# Side-chain replacements in a minibinder for a YchJ-like protein

The target was a YchJ-like middle NTF2-like domain-containing protein from *Corynebacterium*.

Target sequence: MSNQVTACPCMTSLPFHECCQPLINFSKIAPTATALMRSRFTAFAIGNPQYLAATWHPLTRPTDLELDPALVWTRLIVHDSTQGGLLDTEGTVDFTACYEFEGSRGKHHERSHFTRVEGLWTYVNGIVT

Starting binder: MSEAARIIEKYARKVENSPGASNEELRAIIAGMERELKELGKMSMTEAQKAIKLKAKIERRIN

Predicted complex (target, then binder):
């Protein structure tokens, strides 16, 4: 039921149905690298590996993409981005993804690289700090 | 297989081959994995998930 007003996991303060849901259900495409990155975080948070595979650059996509529901991605903080706009073909996004696993909390800090493949933004890889 | 995934698998095998490891040895295995992943500096959230799960598995043996 998508009529409920639920805040988007990606932390834009928008409702899920106005933010990442149209991207994740393939109704719209991400217009920028940052929008793609936020939608991918939401896919991790809700456990949608199909969206992750579909938005992964074909040359870097893992063959055994599985998400463990016991690892809960709880918060996203977007720090910075370079390029990745409407007219760009490459971009980066620097972010921290917070998680909980078996009662412990942690953070994953990454600068992710994105490129367009046939006009669509895709995740390539990331530098962890 | 990515370089990060290869590192994580290497340490998973070290743990599997060390059923009698002491707490100190298990902590060293965790530290080794974390050091190599930091030196590599390249890892996706799915690879981070794998490392987090392996660390937790090892920690359960340390208690």
């Amino acid at each position: 039921m998508s009529n409920q007003v639920t805040a988007c996991p990606c932390m834009t303060s928008l409702p899920f149905h106005e933010c990442c849901q149209p991207l994740i259900n393939f109704s719209k495409i991400a217009p920028t690298a940052t929008a793609l990155m936020r939608s991918r975080f939401t896919a991790f948070a809700i456990g949608n590996p199909q969206y992750l595979a579909a938005t992964w650059h074909p040359l870097t996509r893992p063959t055994d993409l599985e998400l463990d529901p016991a690892l809960v991605w709880t918060r996203l903080i977007v720090h910075d981005s370079t390029q990745g706009g409407l007219l760009d073909t490459e971009g980066t996004v620097d972010f921290t993804a917070c998680y909980e696993f078996e009662g412990s909390r942690g953070k994953h800090h990454e600068r992710s690289h994105f490129t367009r493949v046939e006009g669509l933004w895709t995740y390539v890889n990331g530098i962890v700090t | 297989m990515s370089e990060a995934a290869r590192i994580i698998e290497k340490y998973a095998r070290k743990v599997e081959n060390s059923p009698g490891a002491s707490n100190e040895e298990l902590r060293a295995i965790i530290a080794g994995m974390e050091r190599e992943l930091k030196e590599l500096g390249k890892m996706s959230m799915t690879e981070a998930q794998k490392a987090i799960k392996l660390k937790a598995k090892i920690e359960r043996r340390i208690n």

All structures and binding effects here were computed, and none was tested experimentally.

## Candidate 1: p.Ser44Ala + p.Ala56Ser

In the starting binder, which served as the current lead, loop residue Ser44 touched target Trp56 and Tyr123, while Ala56 in helix 3 touched target Phe101. The replacements were predicted to diminish binding sharply. No reliable bound arrangement emerged. Losing the loop's hydroxyl or placing one against an aromatic ring could have been responsible.

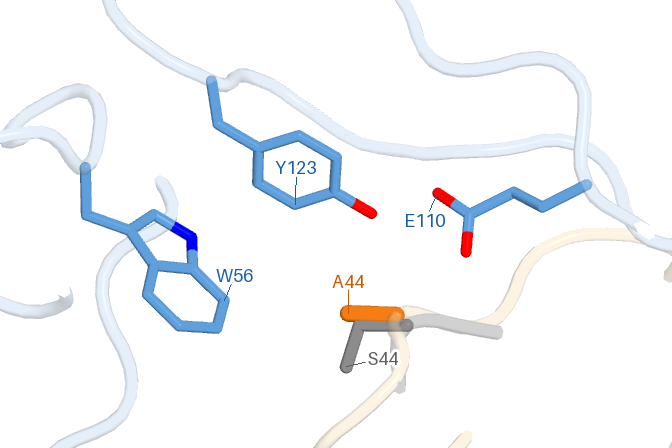
Binder p.Ser44Ala (old side chain gray, new orange) with target Trp56, Glu110 and Tyr123 (blue). The close-ups each come from a single predicted structure, whose polar contacts are dashed; the discussion ignores those that don't recur across predictions.

## Candidate 2: p.Lys42Glu + p.Gln49Met

Binder loop residue Lys42 grazed the target, while Gln49 in helix 3 hydrogen-bonded to the backbone of target Glu66 and Asp68. Predicted binding was essentially unchanged, so the current lead stayed. Glu42 hydrogen-bonded to target Asn125, and Met49 added contacts with target Phe44 and Trp73, perhaps offsetting glutamine's lost bonds.

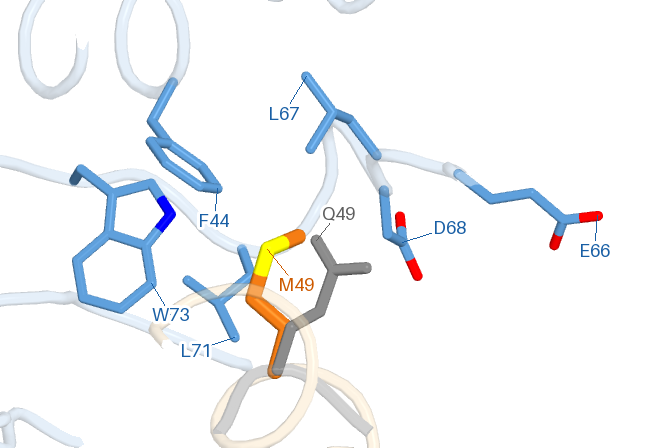
Binder p.Gln49Met with target Phe44, Glu66, Asp68 and Trp73.

## Candidate 3: p.Met43His + p.Ser44Tyr + p.Gln49Arg

Alongside Ser44 and Gln49, this candidate changed binder loop residue Met43, which touched target Val128 and shared a backbone hydrogen bond with target Gly126. Modeled binding diminished greatly, with no convincing complex. Tyrosine's bulk or arginine's charge may have suited these largely nonpolar surroundings poorly.

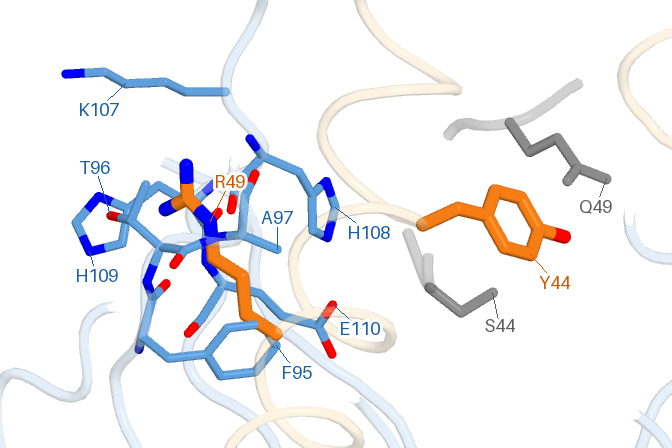
Binder p.Gln49Arg + p.Ser44Tyr, superimposed on the current lead, with target Phe95, His108 and Glu110.

## Candidate 4: p.Ser44Tyr + p.Thr46Leu

Binder Thr46, early in helix 3, rested against target Phe44 and Leu65 and shared target Trp56 with Ser44. This pair was expected to diminish binding severely. The binder's placement was uncertain, though crowding by Tyr44 was again plausible.

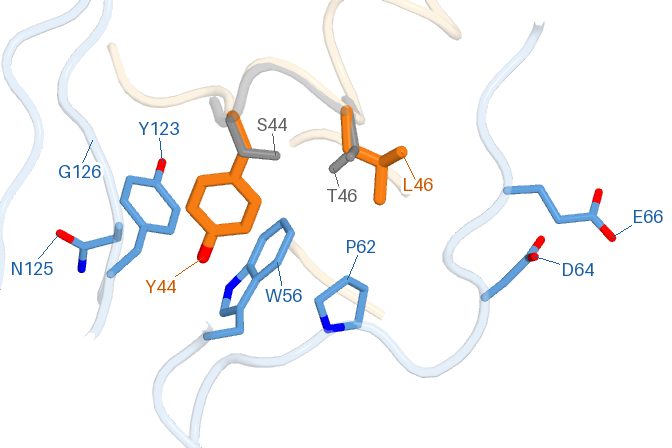
Binder p.Ser44Tyr + p.Thr46Leu with target Trp56, Pro62 and Tyr123.

## Candidate 5: p.Ile52Glu + p.Arg60Glu

Along binder helix 3, Ile52 nestled against target Leu71, Tyr99 and Phe101, and Arg60 formed a salt bridge with target Glu102. The glutamates were predicted to diminish binding drastically, and yielded no dependable complex. Possible causes were burying a charge in a hydrophobic patch and turning attraction into repulsion.

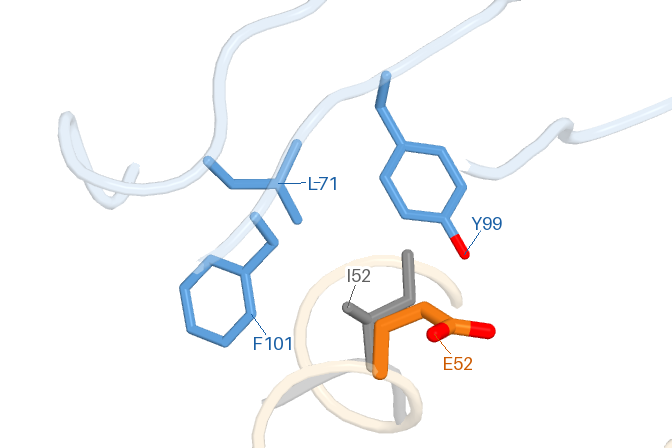
Binder p.Ile52Glu, superimposed on the current lead, with target Leu71, Tyr99 and Phe101.

## Candidate 6: p.Ser44Ala + p.Ile52Val

These replacements trimmed binder Ser44 beside target Trp56 and Ile52 beside target Tyr99. Computed binding diminished sharply, leaving no trustworthy contacts to inspect. The recurrence of p.Ser44Ala suggested that serine's hydroxyl mattered, although valine also offered less hydrophobic surface.

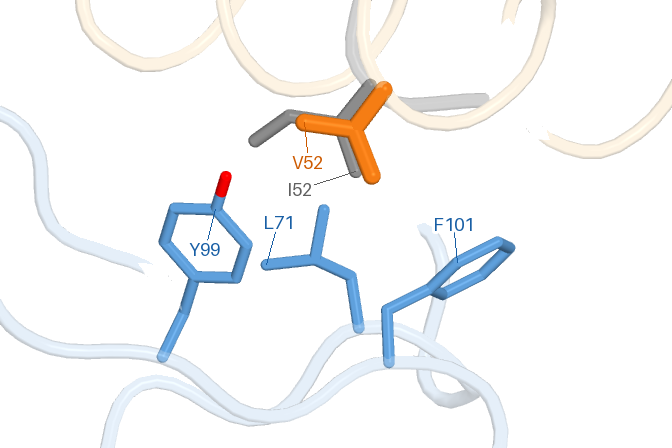
Binder p.Ile52Val with target Leu71, Tyr99 and Phe101.

## Candidate 7: p.Gly41Asp + p.Met43Glu

Binder loop residues Gly41 and Met43 paired backbone to backbone with a target strand, at Val128 and Gly126 respectively. The replacements were predicted to diminish binding greatly, and no clear docking emerged. The pairing may have needed glycine's conformational freedom, methionine's nonpolar packing, or both.

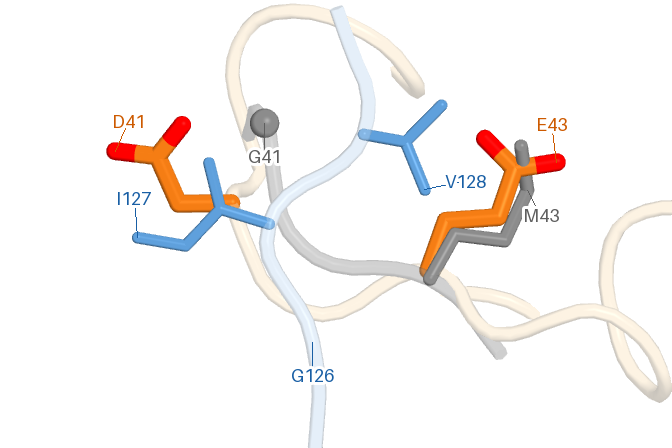
Binder p.Met43Glu + p.Gly41Asp with target Gly126, Ile127 and Val128.

## Candidate 8: p.Ser44Trp + p.Met45Tyr

Next to binder Ser44, Met45 reached from helix 3 into a pocket lined by target Phe41, Phe44, Trp73, Phe95, Ala97 and His108. Predicted binding diminished steeply, without a credible bound structure. Rigid rings may have failed to fit where a small serine and a flexible methionine had sat.

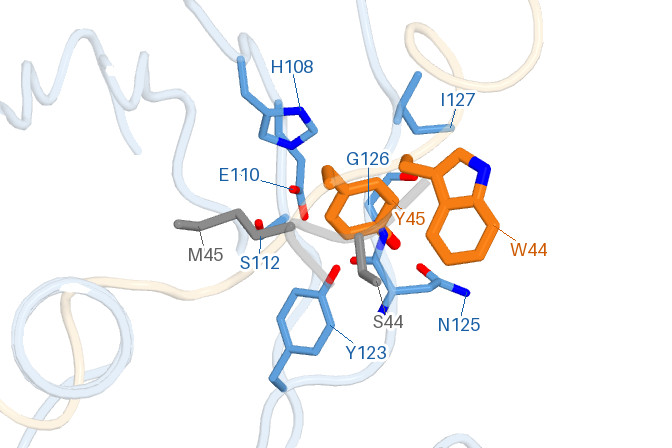
Binder p.Met45Tyr + p.Ser44Trp, superimposed on the current lead, with target His108, Glu110 and Tyr123.

## Candidate 9: p.Gly41Ile + p.Gln49Met

Binder Gly41 and Gln49 both hydrogen-bonded to the target's backbone. Replacing them was expected to diminish binding severely, and the binder could not be placed reliably. Since candidate 2 had tolerated Met49, suspicion fell on branched isoleucine restricting the loop.

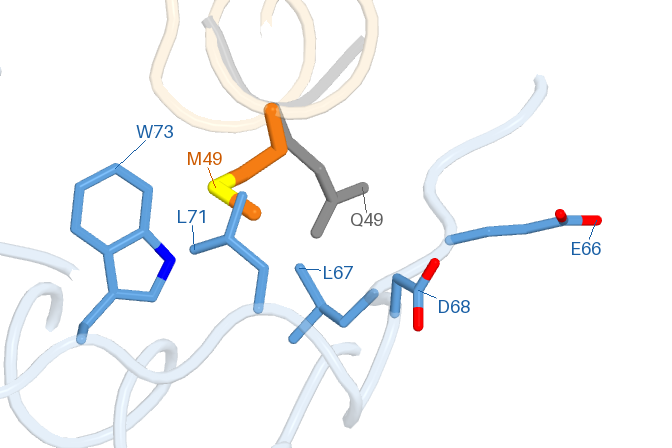
Binder p.Gln49Met, superimposed on the current lead, with target Leu67, Asp68 and Leu71.

## Candidate 10: p.Lys38Asp + p.Thr46Tyr + p.Asn63Gln

Binder Thr46 touched target Phe44, Trp56 and Leu65, whereas Lys38 in helix 2 and the terminal Asn63 made no lasting target contact. The combination was predicted to boost binding greatly and became the current lead.

Tyr46 kept threonine's partners, reached target Pro62 and Glu66, and hydrogen-bonded to the backbone of target Asp64 and Glu66. Binder Asp38 and Gln63 stayed unengaged, making the ring's wider reach the likeliest explanation, though it was never tested alone.

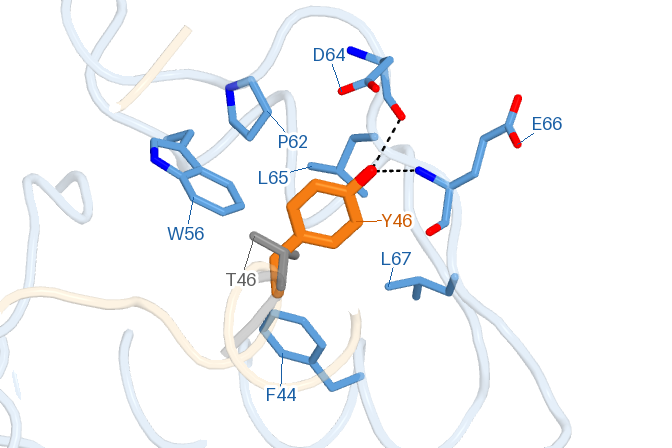
Binder p.Thr46Tyr with target Phe44, Trp56, Pro62, Asp64 and Glu66.

## Candidate 11: p.Lys42Glu + p.Met43Leu + p.Ser44Thr

In the binder loop, Lys42 brushed the target strand, Met43 touched target Val128, and Ser44 met target Trp56 and Tyr123. Against the new current lead, modeled binding diminished sharply. Glu42 touched target Ile127 and Leu43 gained target His108, but Thr44 lost target Trp56. Even an extra methyl at position 44 may have disturbed the fit.

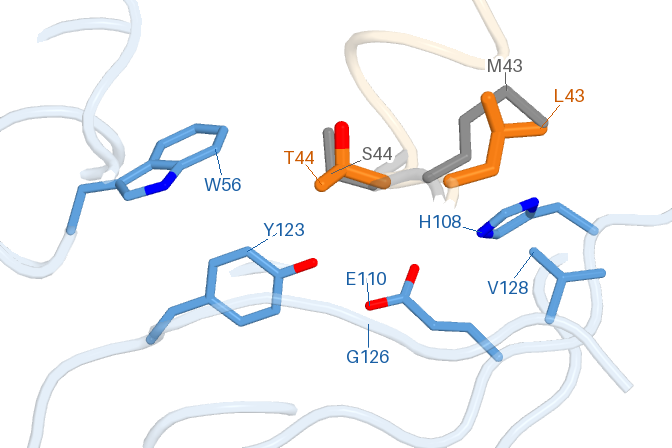
Binder p.Met43Leu + p.Ser44Thr with target Trp56, His108, Tyr123 and Val128.

## Candidate 12: p.Ser44Val + p.Met45Leu + p.Ala56Trp

Binder Ser44, Met45 and Ala56 all lay against target aromatics, including Trp56, Trp73 and Phe101 respectively. The replacements were predicted to diminish binding drastically, with no well-defined complex. Branching at 44 or 45, or bulk at 56, could have spoiled close packing.

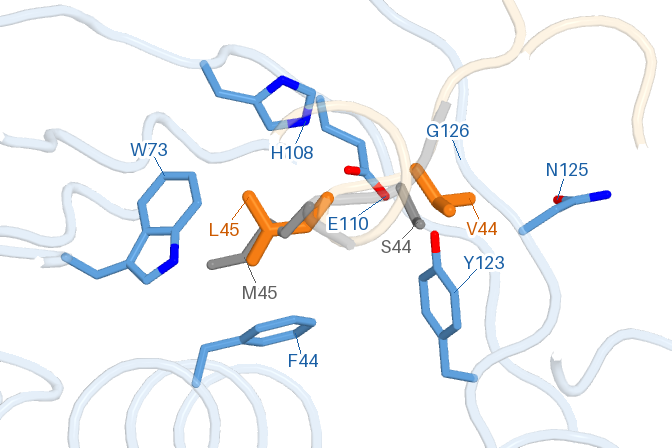
Binder p.Met45Leu + p.Ser44Val with target Phe44, Trp73 and Tyr123.

## Candidate 13: p.Lys42Tyr + p.Met43Ile + p.Lys50Tyr

Binder Lys42 skimmed the target strand, Met43 bonded to its Gly126, and Lys50 in helix 3 grazed target Asp64. Computed binding diminished greatly. Neither tyrosine made much contact, and Ile43 lacked the backbone bond. Binder Met45 gained a bond to target Glu110, but binder Ser44, Tyr46 and Gln49 each lost an interaction, suggesting that a shifted loop unsettled its neighbors.

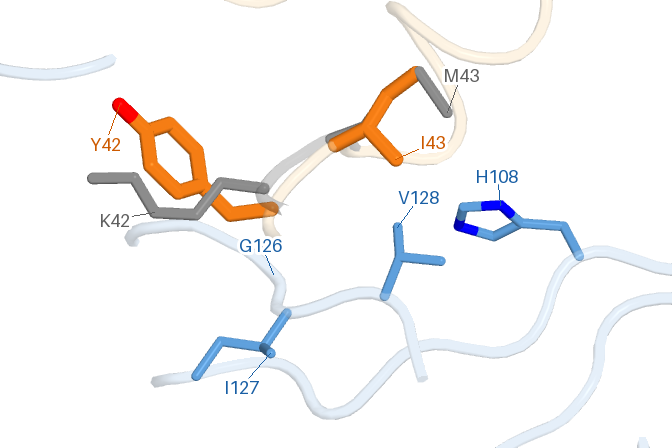
Binder p.Lys42Tyr + p.Met43Ile with target His108, Gly126, Ile127 and Val128.

## Candidate 14: p.Lys42Glu + p.Ile52Leu

Binder Lys42 sat at the interface's edge, and Ile52 against target Leu71, Tyr99 and Phe101. Predicted binding held about level, and the current lead was retained. Glu42 again bonded to target Asn125, while Leu52 lost target Leu71 and binder Lys53 lost target Asp68 and Phe101. Gains and losses may have canceled.

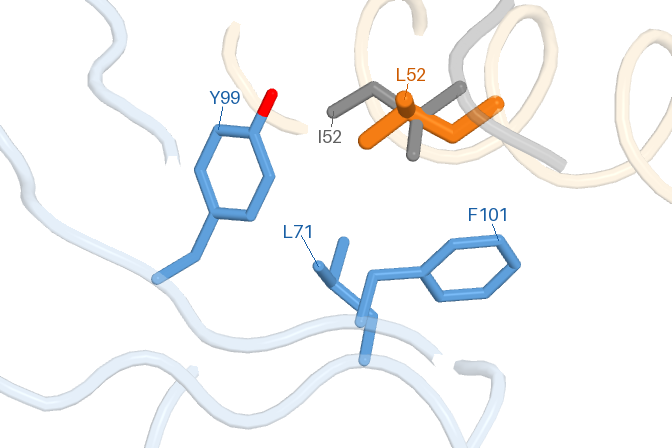
Binder p.Ile52Leu with target Leu71, Tyr99 and Phe101.

## Candidate 15: p.Gln49His + p.Arg60Ala

Binder Gln49 bonded to the backbone of target Glu66 and Asp68, and Arg60 paired with target Glu102. These replacements were predicted to diminish binding. Of those bonds, His49 kept only the one to Asp68, and Ala60 could not form the salt bridge. Either loss might have contributed.

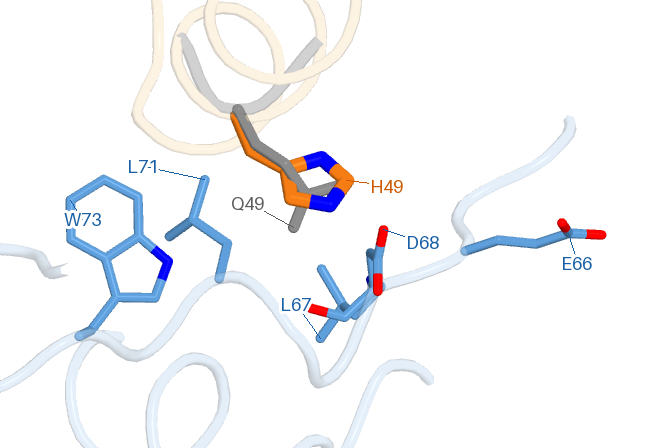
Binder p.Gln49His with target Glu66, Leu67, Asp68 and Leu71.

## Candidate 16: p.Lys42Gln + p.Arg60Tyr

Binder Lys42 lightly touched the target strand, while Arg60 complemented the charge of target Glu102. Modeled binding diminished. Gln42 settled against target Asn125 and Ile127, but Tyr60 found no stable partner, and binder Gln49 lost its packing against target Asp68. As in candidate 15, the missing salt bridge was a plausible cause.

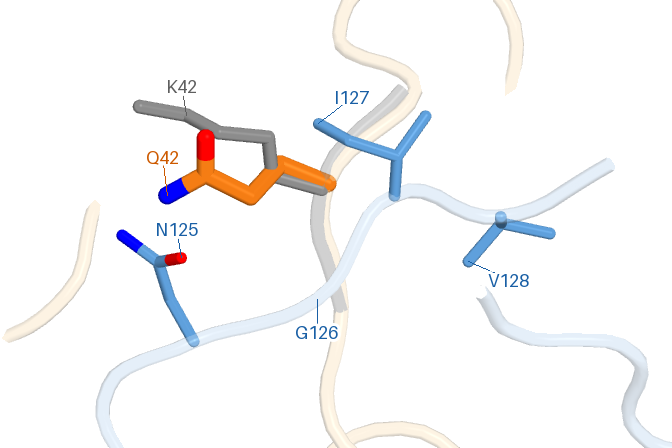
Binder p.Lys42Gln with target Asn125, Gly126, Ile127 and Val128.

## Candidate 17: p.Tyr46Phe + p.Gln49Met

Binder Tyr46 and Gln49 both hydrogen-bonded to the backbone of the target loop spanning Asp64 to Asp68. The pair of replacements was predicted to boost binding and was carried forward.

Those bonds disappeared, but Phe46 still lay against target Phe44, Trp56, Pro62 and Leu65, and Met49 against target Leu67, Asp68 and Leu71. Polar groups must shed water to bind, so nonpolar side chains may have provided similar packing at a lower cost. Neither replacement was tested separately.

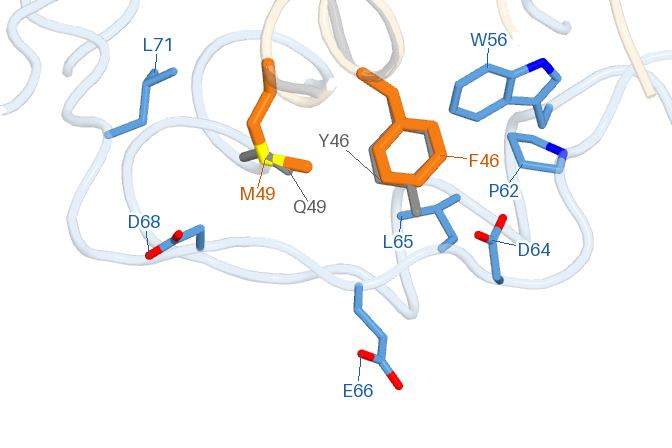
Binder p.Tyr46Phe + p.Gln49Met with target Trp56, Pro62, Leu65, Asp68 and Leu71.

## What the predictions favored

Candidate 17 was the best overall. It carried p.Lys38Asp + p.Thr46Phe + p.Gln49Met + p.Asn63Gln and was predicted to boost binding greatly over the start.

Final binder: MSEAARIIEKYARKVENSPGASNEELRAIIAGMERELDELGKMSMFEAMKAIKLKAKIERRIQ

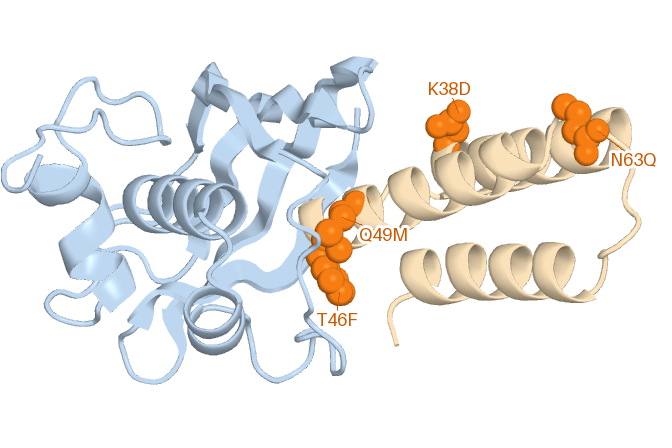
The final complex, with the target pale blue, the binder pale orange and the changed side chains as orange spheres.

The predictions favored a binder loop paired with the target's strand, followed by a largely hydrophobic helix face. That face carried flexible Met45 in the aromatic pocket, an aromatic ring at 46 (best as phenylalanine together with Met49), and Ile52 and small Ala56 against target Phe101. Binder Lys50, Lys53 and Arg60 supplied positive charges for target Asp64, Asp68 and Glu102.

In the loop, binder position 42 appeared tolerant, but every candidate altering Gly41, Met43 or Ser44 fared far worse, although always with several replacements at once. The predictions argued for preserving those residues and avoiding rings or branching at 45, negative charge at 52 and loss of the positive charge at 60.